Mutating a minibinder against a CoA-binding protein

The target was a CoA-binding protein from Thermoplasmata, or possibly one domain of it.

Target sequence: MRIMLIKNEDKILKIAKNAKNVAVVGISENKERASYQISQQIKDRYNLFMVNPRYYGKEILGKKVYASLKDIEEKIDIVNVFRNPKFIEEILREAVEINAKVVWLQPGSENMELIEKYKDKIDIIYNSCLGVVSKMIK

Starting binder sequence: DDEIEEAFEDLIEALREAGREDEAPDIIRFLANLYRVAKKDEERDDDDDDEIFDFRSLEIEINEFTRLIRLLASQ

Every structure and binding effect described here was predicted by computation, and none was measured.

In the first step, Arg20Tyr/Asp50Leu weakened predicted binding to the target. On the binder's second helix, Arg20 had hydrogen-bonded to the backbone of target Lys135 and Met136, whereas tyrosine only rested against target Lys138. In the binder's loop, Asp50 had formed a salt bridge with target Arg54 and a backbone hydrogen bond with target Arg83, and leucine merely leaned on Arg54. Either loss of polar bonding could have contributed. The starting design remained the running best.

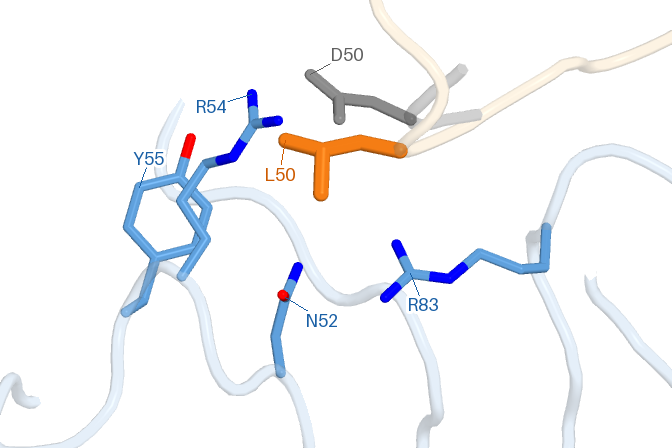
Binder Asp50Leu near target Arg54 and Arg83, with the old side chain in gray, the new one in orange and target residues in blue. Here and below, any dashes link polar atoms that lie close in one sampled model; only those that persist from model to model count as bonds in the text.

The next variant carried Asp26Glu/Arg56Phe, and its predicted affinity roughly matched that of the running best. The longer glutamate on the second helix preserved the salt bridge to target Lys135, while binder position 56 made no lasting contact with either side chain. With so little changed at the interface, a neutral result was understandable. The pair was not kept.

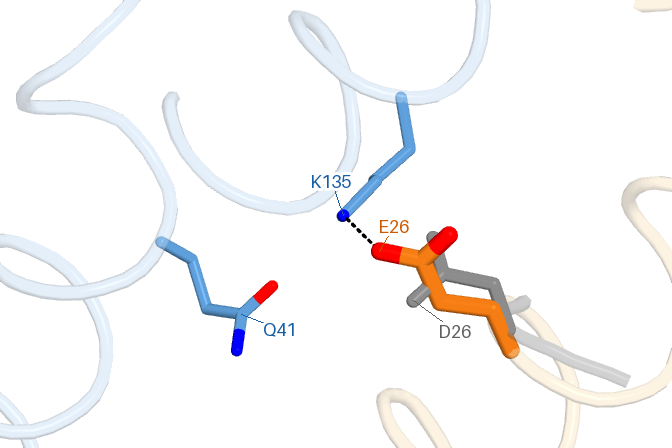
Binder Asp26Glu with target Gln41 and Lys135.

Following Arg36Leu/Phe55Arg, the computed affinity decreased relative to the running best. Binder position 36 stayed clear of the target throughout. Phe55, on the third helix, had lain against target Val132, and arginine gave up that contact. Removing a nonpolar partner from the valine was the likelier cause, and both mutations were dropped.

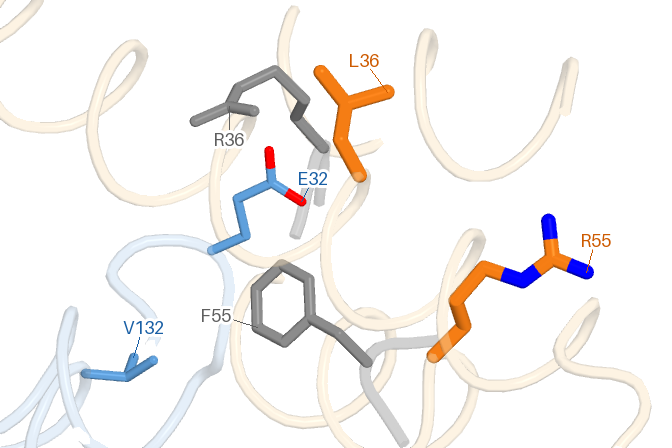
Binder Phe55Arg and Arg36Leu with target Val132 and Glu32.

Consider Phe53Val/Ile60Gln, which lowered the predicted affinity. From the binder's loop, Phe53 had reached target Ala34, Ile38, Pro107 and Cys129. Valine touched only Ala34 and Phe82, and nearby binder Glu51 lost some of its contacts. Since position 60 did not engage the target in either form, the smaller side chain at 53 probably filled this largely nonpolar site too poorly. The running best stood.

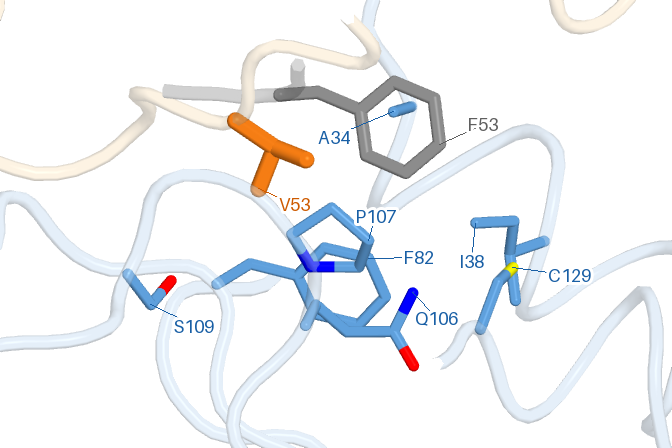
Binder Phe53Val among target Ala34, Ile38, Phe82, Pro107 and Cys129.

Val37Tyr/Asp47Trp weakened binding in the prediction. Val37, on the binder's second helix, had fitted against target Arg33, Ala34 and Gln37. Tyrosine met Glu32 and Gln37 instead, and binder Asn33 lost its hydrogen bond to target Gln37. Loop position 47 made no stable contact before or after, which suggested that the ring at 37 was too bulky. Neither mutation was retained.

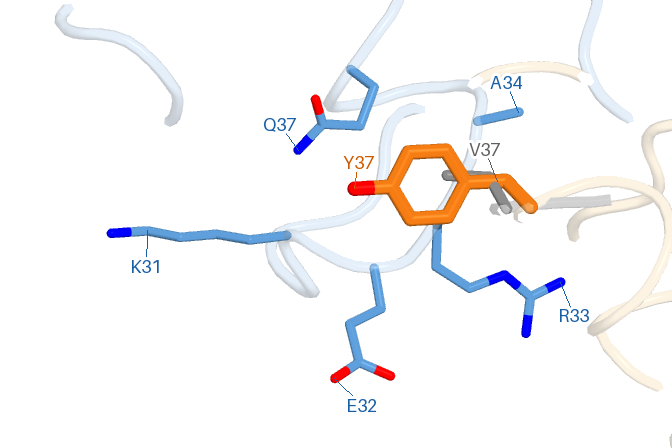
Binder Val37Tyr beside target Glu32, Arg33, Ala34 and Gln37.

With Ser57Gln/Gln75Arg on the binder, predicted affinity increased greatly. Ser57, on the third helix, had made no lasting contact, but the longer glutamine reached target Pro107 and Asn127. At the binder's C-terminus, Gln75 had grazed target Asp10, and arginine found no stable partner in this model. Binder Ile27 also came against target Lys135, and binder Phe30 moved from target Val132 to Ile38. The added reach at 57 was a plausible explanation, although it was not tested alone. This variant became the running best.

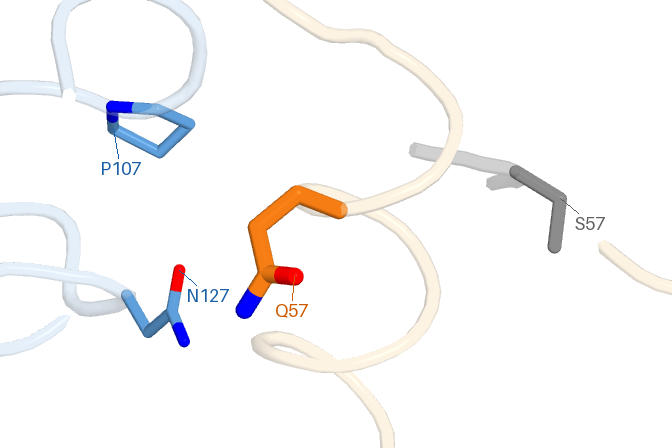
Binder Ser57Gln with target Pro107 and Asn127, the old binder laid onto the new pose.

After Arg44Tyr/Phe65Glu, predicted affinity fell sharply, and the binder could not be placed reliably on the target. Arg44, in the loop, had sat near the like-charged target Arg33. Phe65, on the third helix, had covered target Val132, Lys135 and Met136. Putting a carboxylate on that mostly hydrophobic surface was the more obvious suspect, but no new contacts could be trusted to show it. The variant was discarded.

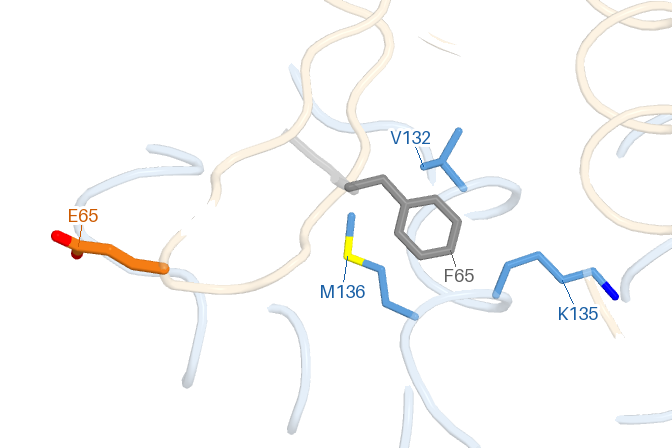
Binder Phe65Glu with target Val132, Lys135 and Met136, the variant laid onto the earlier design's pose.

Now consider Lys39Arg/Glu61Val, which raised the predicted affinity by a large margin. Binder position 39 made no stable contact with either residue. On the third helix, Glu61 had lain against target Ser128 and Val132, whereas valine settled against Cys129 and Val132. An uncharged, branched side chain presumably suited these nonpolar neighbors better. The whole binder also shifted, so the gain could not be assigned to a single contact. Both mutations joined the running best.

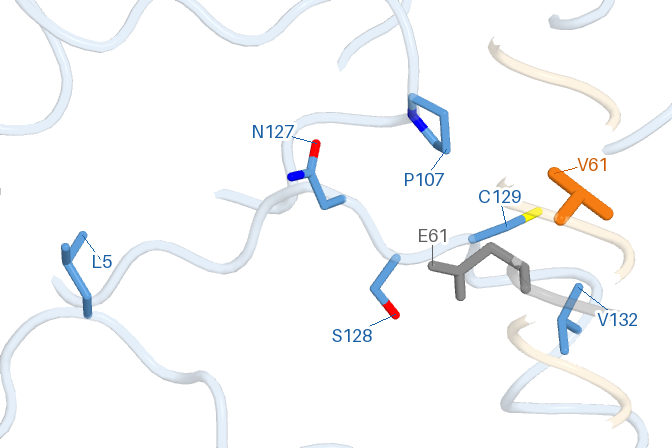
Binder Glu61Val with target Ser128, Cys129 and Val132.

Ile27Leu/Val61Ala greatly weakened predicted binding. Leucine on the second helix kept the contact that Ile27 had made with target Lys135. Alanine at 61 touched target Ser128 in place of Cys129 and Val132. The pose shifted, and binder Phe30 left target Ile38. The smaller side chain, the reshaped residue at 27 or their combination could have unsettled the fit. The running best was unchanged.

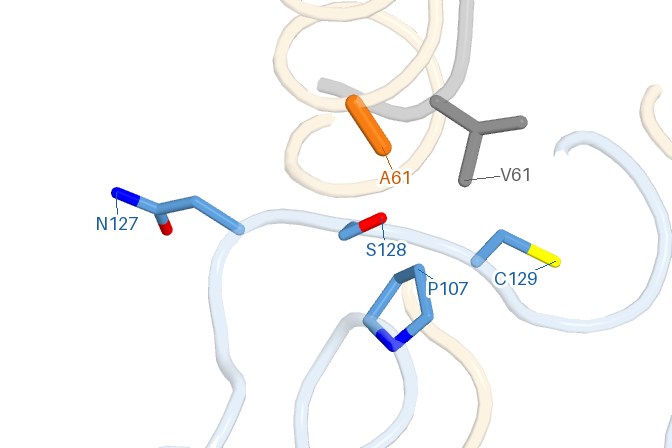
Binder Val61Ala near target Ser128 and Cys129, the old binder laid onto the new pose.

The variant Arg20Gln/Val61Ala had about the same predicted affinity as the running best. Binder position 20 only brushed target Met136 with either residue, and Ala61 kept just a marginal contact with target Val132. Alanine was therefore tolerable here, and it could not by itself explain the previous step's large loss. Its effect apparently depended on the accompanying mutation. This pair was not adopted.

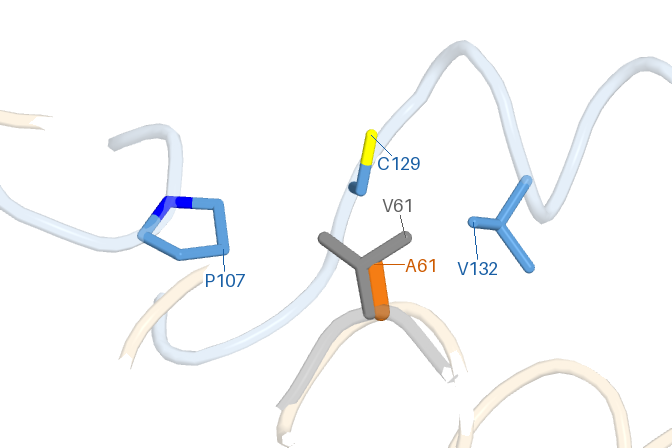
Binder Val61Ala with target Pro107, Cys129 and Val132.

Following Ile60Phe/Val61Pro, the modelled affinity decreased steeply. In the running best, binder Ile60 now rested on target Pro107, and phenylalanine lost that contact. Proline at 61 left target Cys129 and scarcely reached Val132. Lacking a backbone amide hydrogen, it may also have distorted the third helix. The variant was set aside.

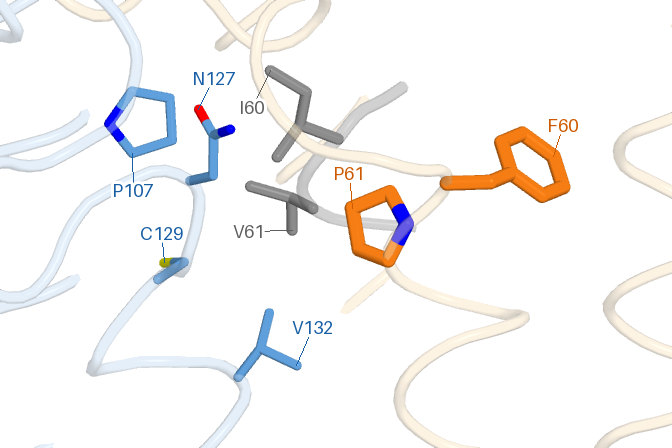
Binder Ile60Phe and Val61Pro with target Pro107, Cys129 and Val132.

Take next Ile60Ser/Val61Glu, which lowered the predicted affinity considerably. Serine failed to hold target Pro107, and the restored glutamate only skimmed target Val132. Two adjacent hydrophobic side chains had become polar, which plausibly cost the third helix much of its grip, though their shares could not be separated. The running best kept Ile60 and Val61.

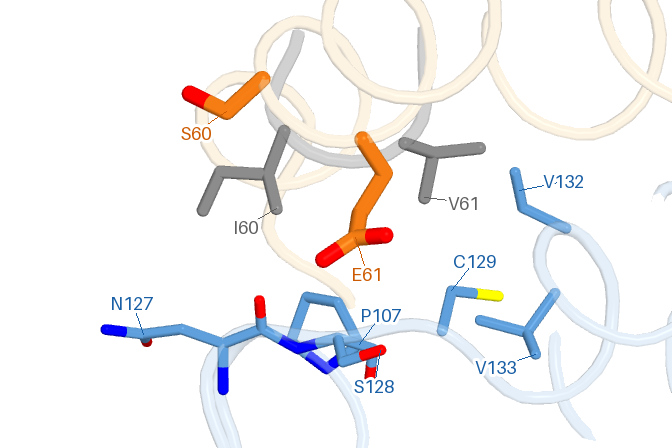
Binder Ile60Ser and Val61Glu with target Pro107, Cys129 and Val132.

Leu34Phe/Asp49Tyr was predicted to weaken binding. On the second helix, Leu34 had touched target Ile38, and phenylalanine spread onto Ala34 and Gln37 as well. In the loop, Asp49 had touched target Phe87, and tyrosine added hydrogen bonds to Arg83 and the backbone of Asn84. Meanwhile, binder Glu51 lost its hydrogen bond to target Ser35 and its contact with Arg33. The new contacts did not explain the decline, although the larger rings may have displaced their neighbors. Neither was kept.

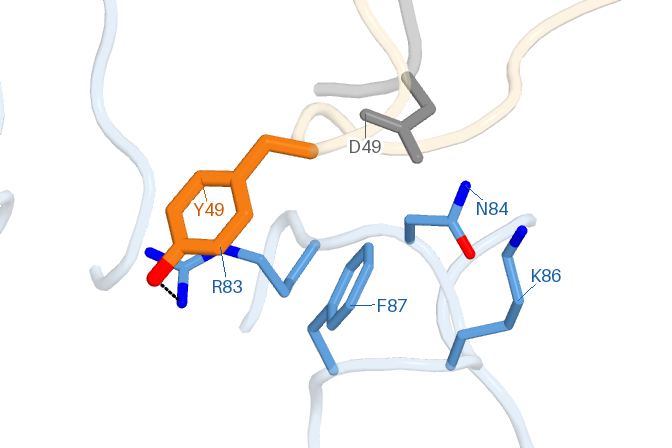
Binder Asp49Tyr with target Arg83, Asn84 and Phe87.

With Glu51Trp/Phe53Val in the binder's loop, predicted affinity dropped far below that of the running best. Glu51 had hydrogen-bonded to the side chain of target Ser35 and the backbone of Ala34 and Ser35, an arrangement well suited to a carboxylate. Tryptophan gave these up and bonded to target Ser109 and the backbone of Pro107. Position 53 touched target Ala34 with either residue, but valine had also appeared in an earlier losing pair, so the cost could not be placed on tryptophan alone. The variant was rejected.

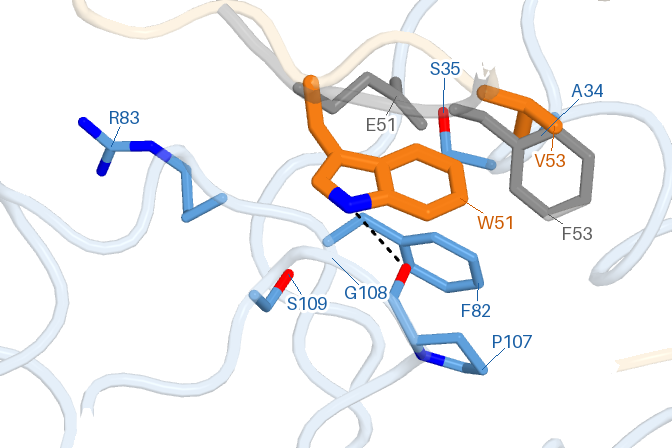
Binder Glu51Trp and Phe53Val with target Ala34, Ser35, Pro107 and Ser109.

After Asp49Glu/Arg75Gln, the computed affinity was essentially maintained. Glutamate kept the loop's contact with target Phe87 and added a backbone hydrogen bond with target Arg83. Binder Arg75 had by now formed a salt bridge with target Asp10, and glutamine replaced it with a hydrogen bond. That terminal charge thus seemed dispensable. The running best stayed as it was.

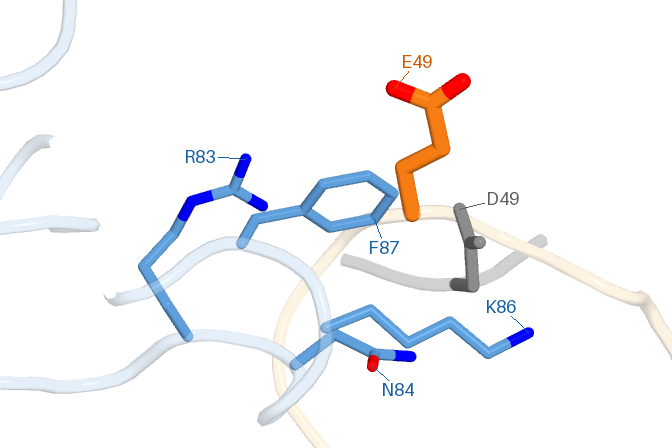
Binder Asp49Glu with target Arg83 and Phe87.

Consider Asp49Pro/Glu59Val, which neither raised nor lowered the predicted affinity appreciably. Proline still lay against target Phe87, and the loop backbone there hydrogen-bonded to that of target Asn84. Binder position 59 remained out of contact. Binder Glu51 lost its bond to the side chain of target Ser35, so neither that bond nor a charge at 49 appeared essential. The pair was not carried forward.

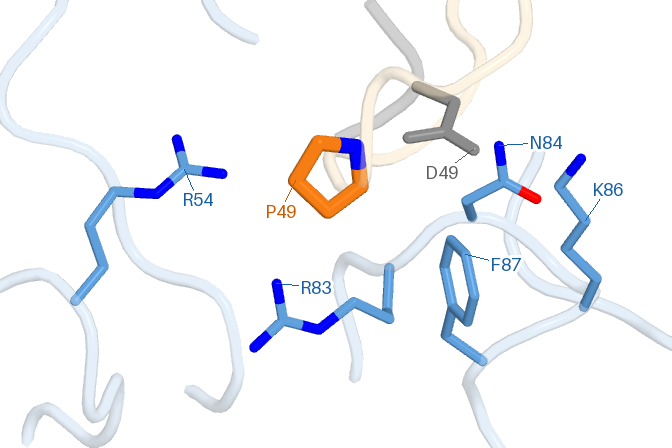
Binder Asp49Pro with target Asn84 and Phe87.

Lys40Arg/Glu64Tyr strongly weakened predicted binding. On the second helix, arginine turned a simple contact with target Glu32 into a salt bridge. On the third, Glu64 had hydrogen-bonded to target Ser128 and the backbone of Cys129 while lying against Val132. Tyrosine kept the Ser128 bond and the Val132 contact but lost the backbone bond. That loss, with the ring's added bulk, was the likelier cause, and the variant was dropped.

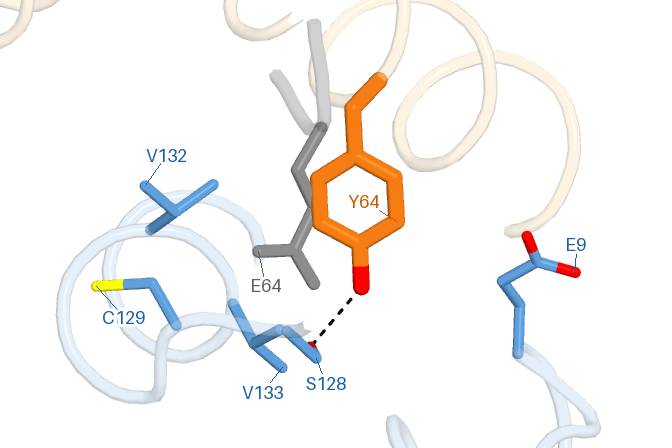
Binder Glu64Tyr with target Ser128, Cys129 and Val132.

The variant Glu51His/Ile52Ser roughly matched the running best in predicted affinity. Histidine gave up the bonds to target Ala34 and Ser35, but it met Phe82, Arg83 and Gly108 and hydrogen-bonded to the backbone of Pro107. Binder position 52 was only marginally in contact either way. The loop evidently had a workable alternative to Glu51, suggesting that the earlier loss with tryptophan owed more to bulk or to the accompanying valine. The running best was retained.

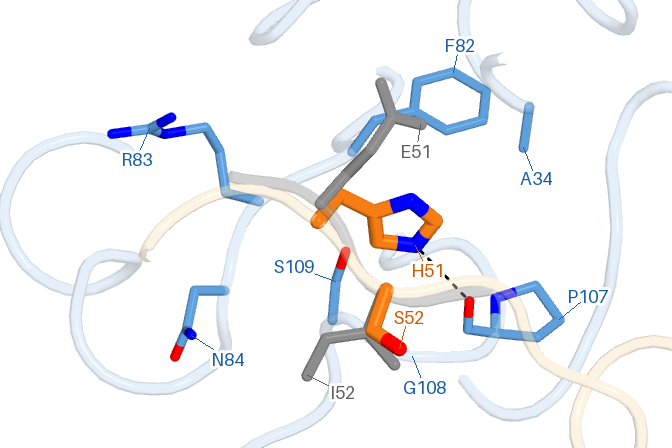
Binder Glu51His and Ile52Ser with target Ala34, Phe82, Arg83, Pro107 and Gly108.

Following Arg20Ile/Val37His, the predicted affinity decreased. Isoleucine lost the faint contact that binder Arg20 had made with target Met136. Histidine kept valine's contacts with target Glu32, Arg33 and Ala34 and added a hydrogen bond to the Ala34 backbone, while binder Asp50 lost a salt bridge to target Arg33. The contacts gave no clear cause, though a ring at 37 had again accompanied a decline. The pair was not kept.

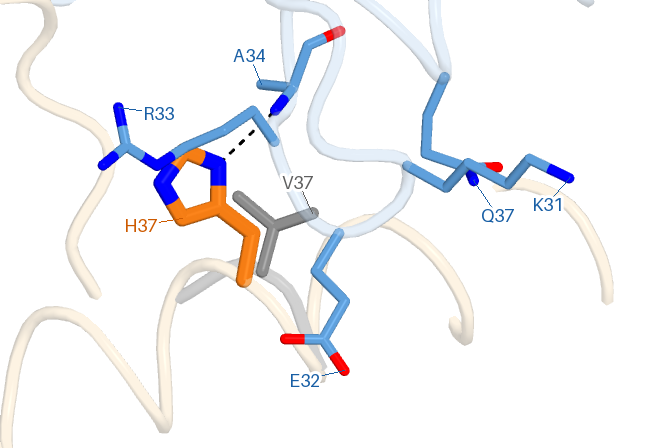
Binder Val37His with target Glu32, Arg33 and Ala34.

The best design overall was therefore Lys39Arg/Ser57Gln/Glu61Val/Gln75Arg. It was predicted to bind far better than the starting design, and its interface was modelled with confidence.

Final binder sequence: DDEIEEAFEDLIEALREAGREDEAPDIIRFLANLYRVARKDEERDDDDDDEIFDFRQLEIVINEFTRLIRLLASR

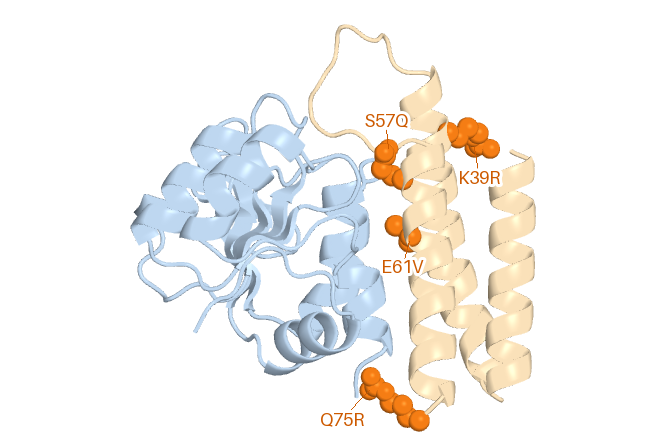
The whole final complex, with the target in pale blue, the binder in pale orange and side chains that differ from the start as orange spheres.

Because every step changed two residues, the lessons for single positions remained inferences. The predictions favored a third helix fitted closely to the target surface around Pro107, Cys129, Val132 and Met136. On the binder, this meant the reach of glutamine at 57, isoleucine at 60, a small nonpolar residue such as valine at 61, a hydrogen-bonding glutamate at 64 and an aromatic ring at 65. Binder Leu68 extended this hydrophobic face, and Phe30 and Leu34 on the second helix covered target Ile38.

The predictions also favored a compact valine at binder position 37 against target Arg33 and Ala34. In the loop, they favored keeping Asp50 by target Arg33 and Arg54, a hydrogen-bonding glutamate or histidine at 51, and phenylalanine at 53. Positions 49 and 75 allowed some variety. The changes to avoid were charges at 55, 61 or 65, proline at 61, and rings at 34, 37, 60 or 64, along with tryptophan at 51. Extra contacts from a larger side chain were no guarantee of better predicted binding.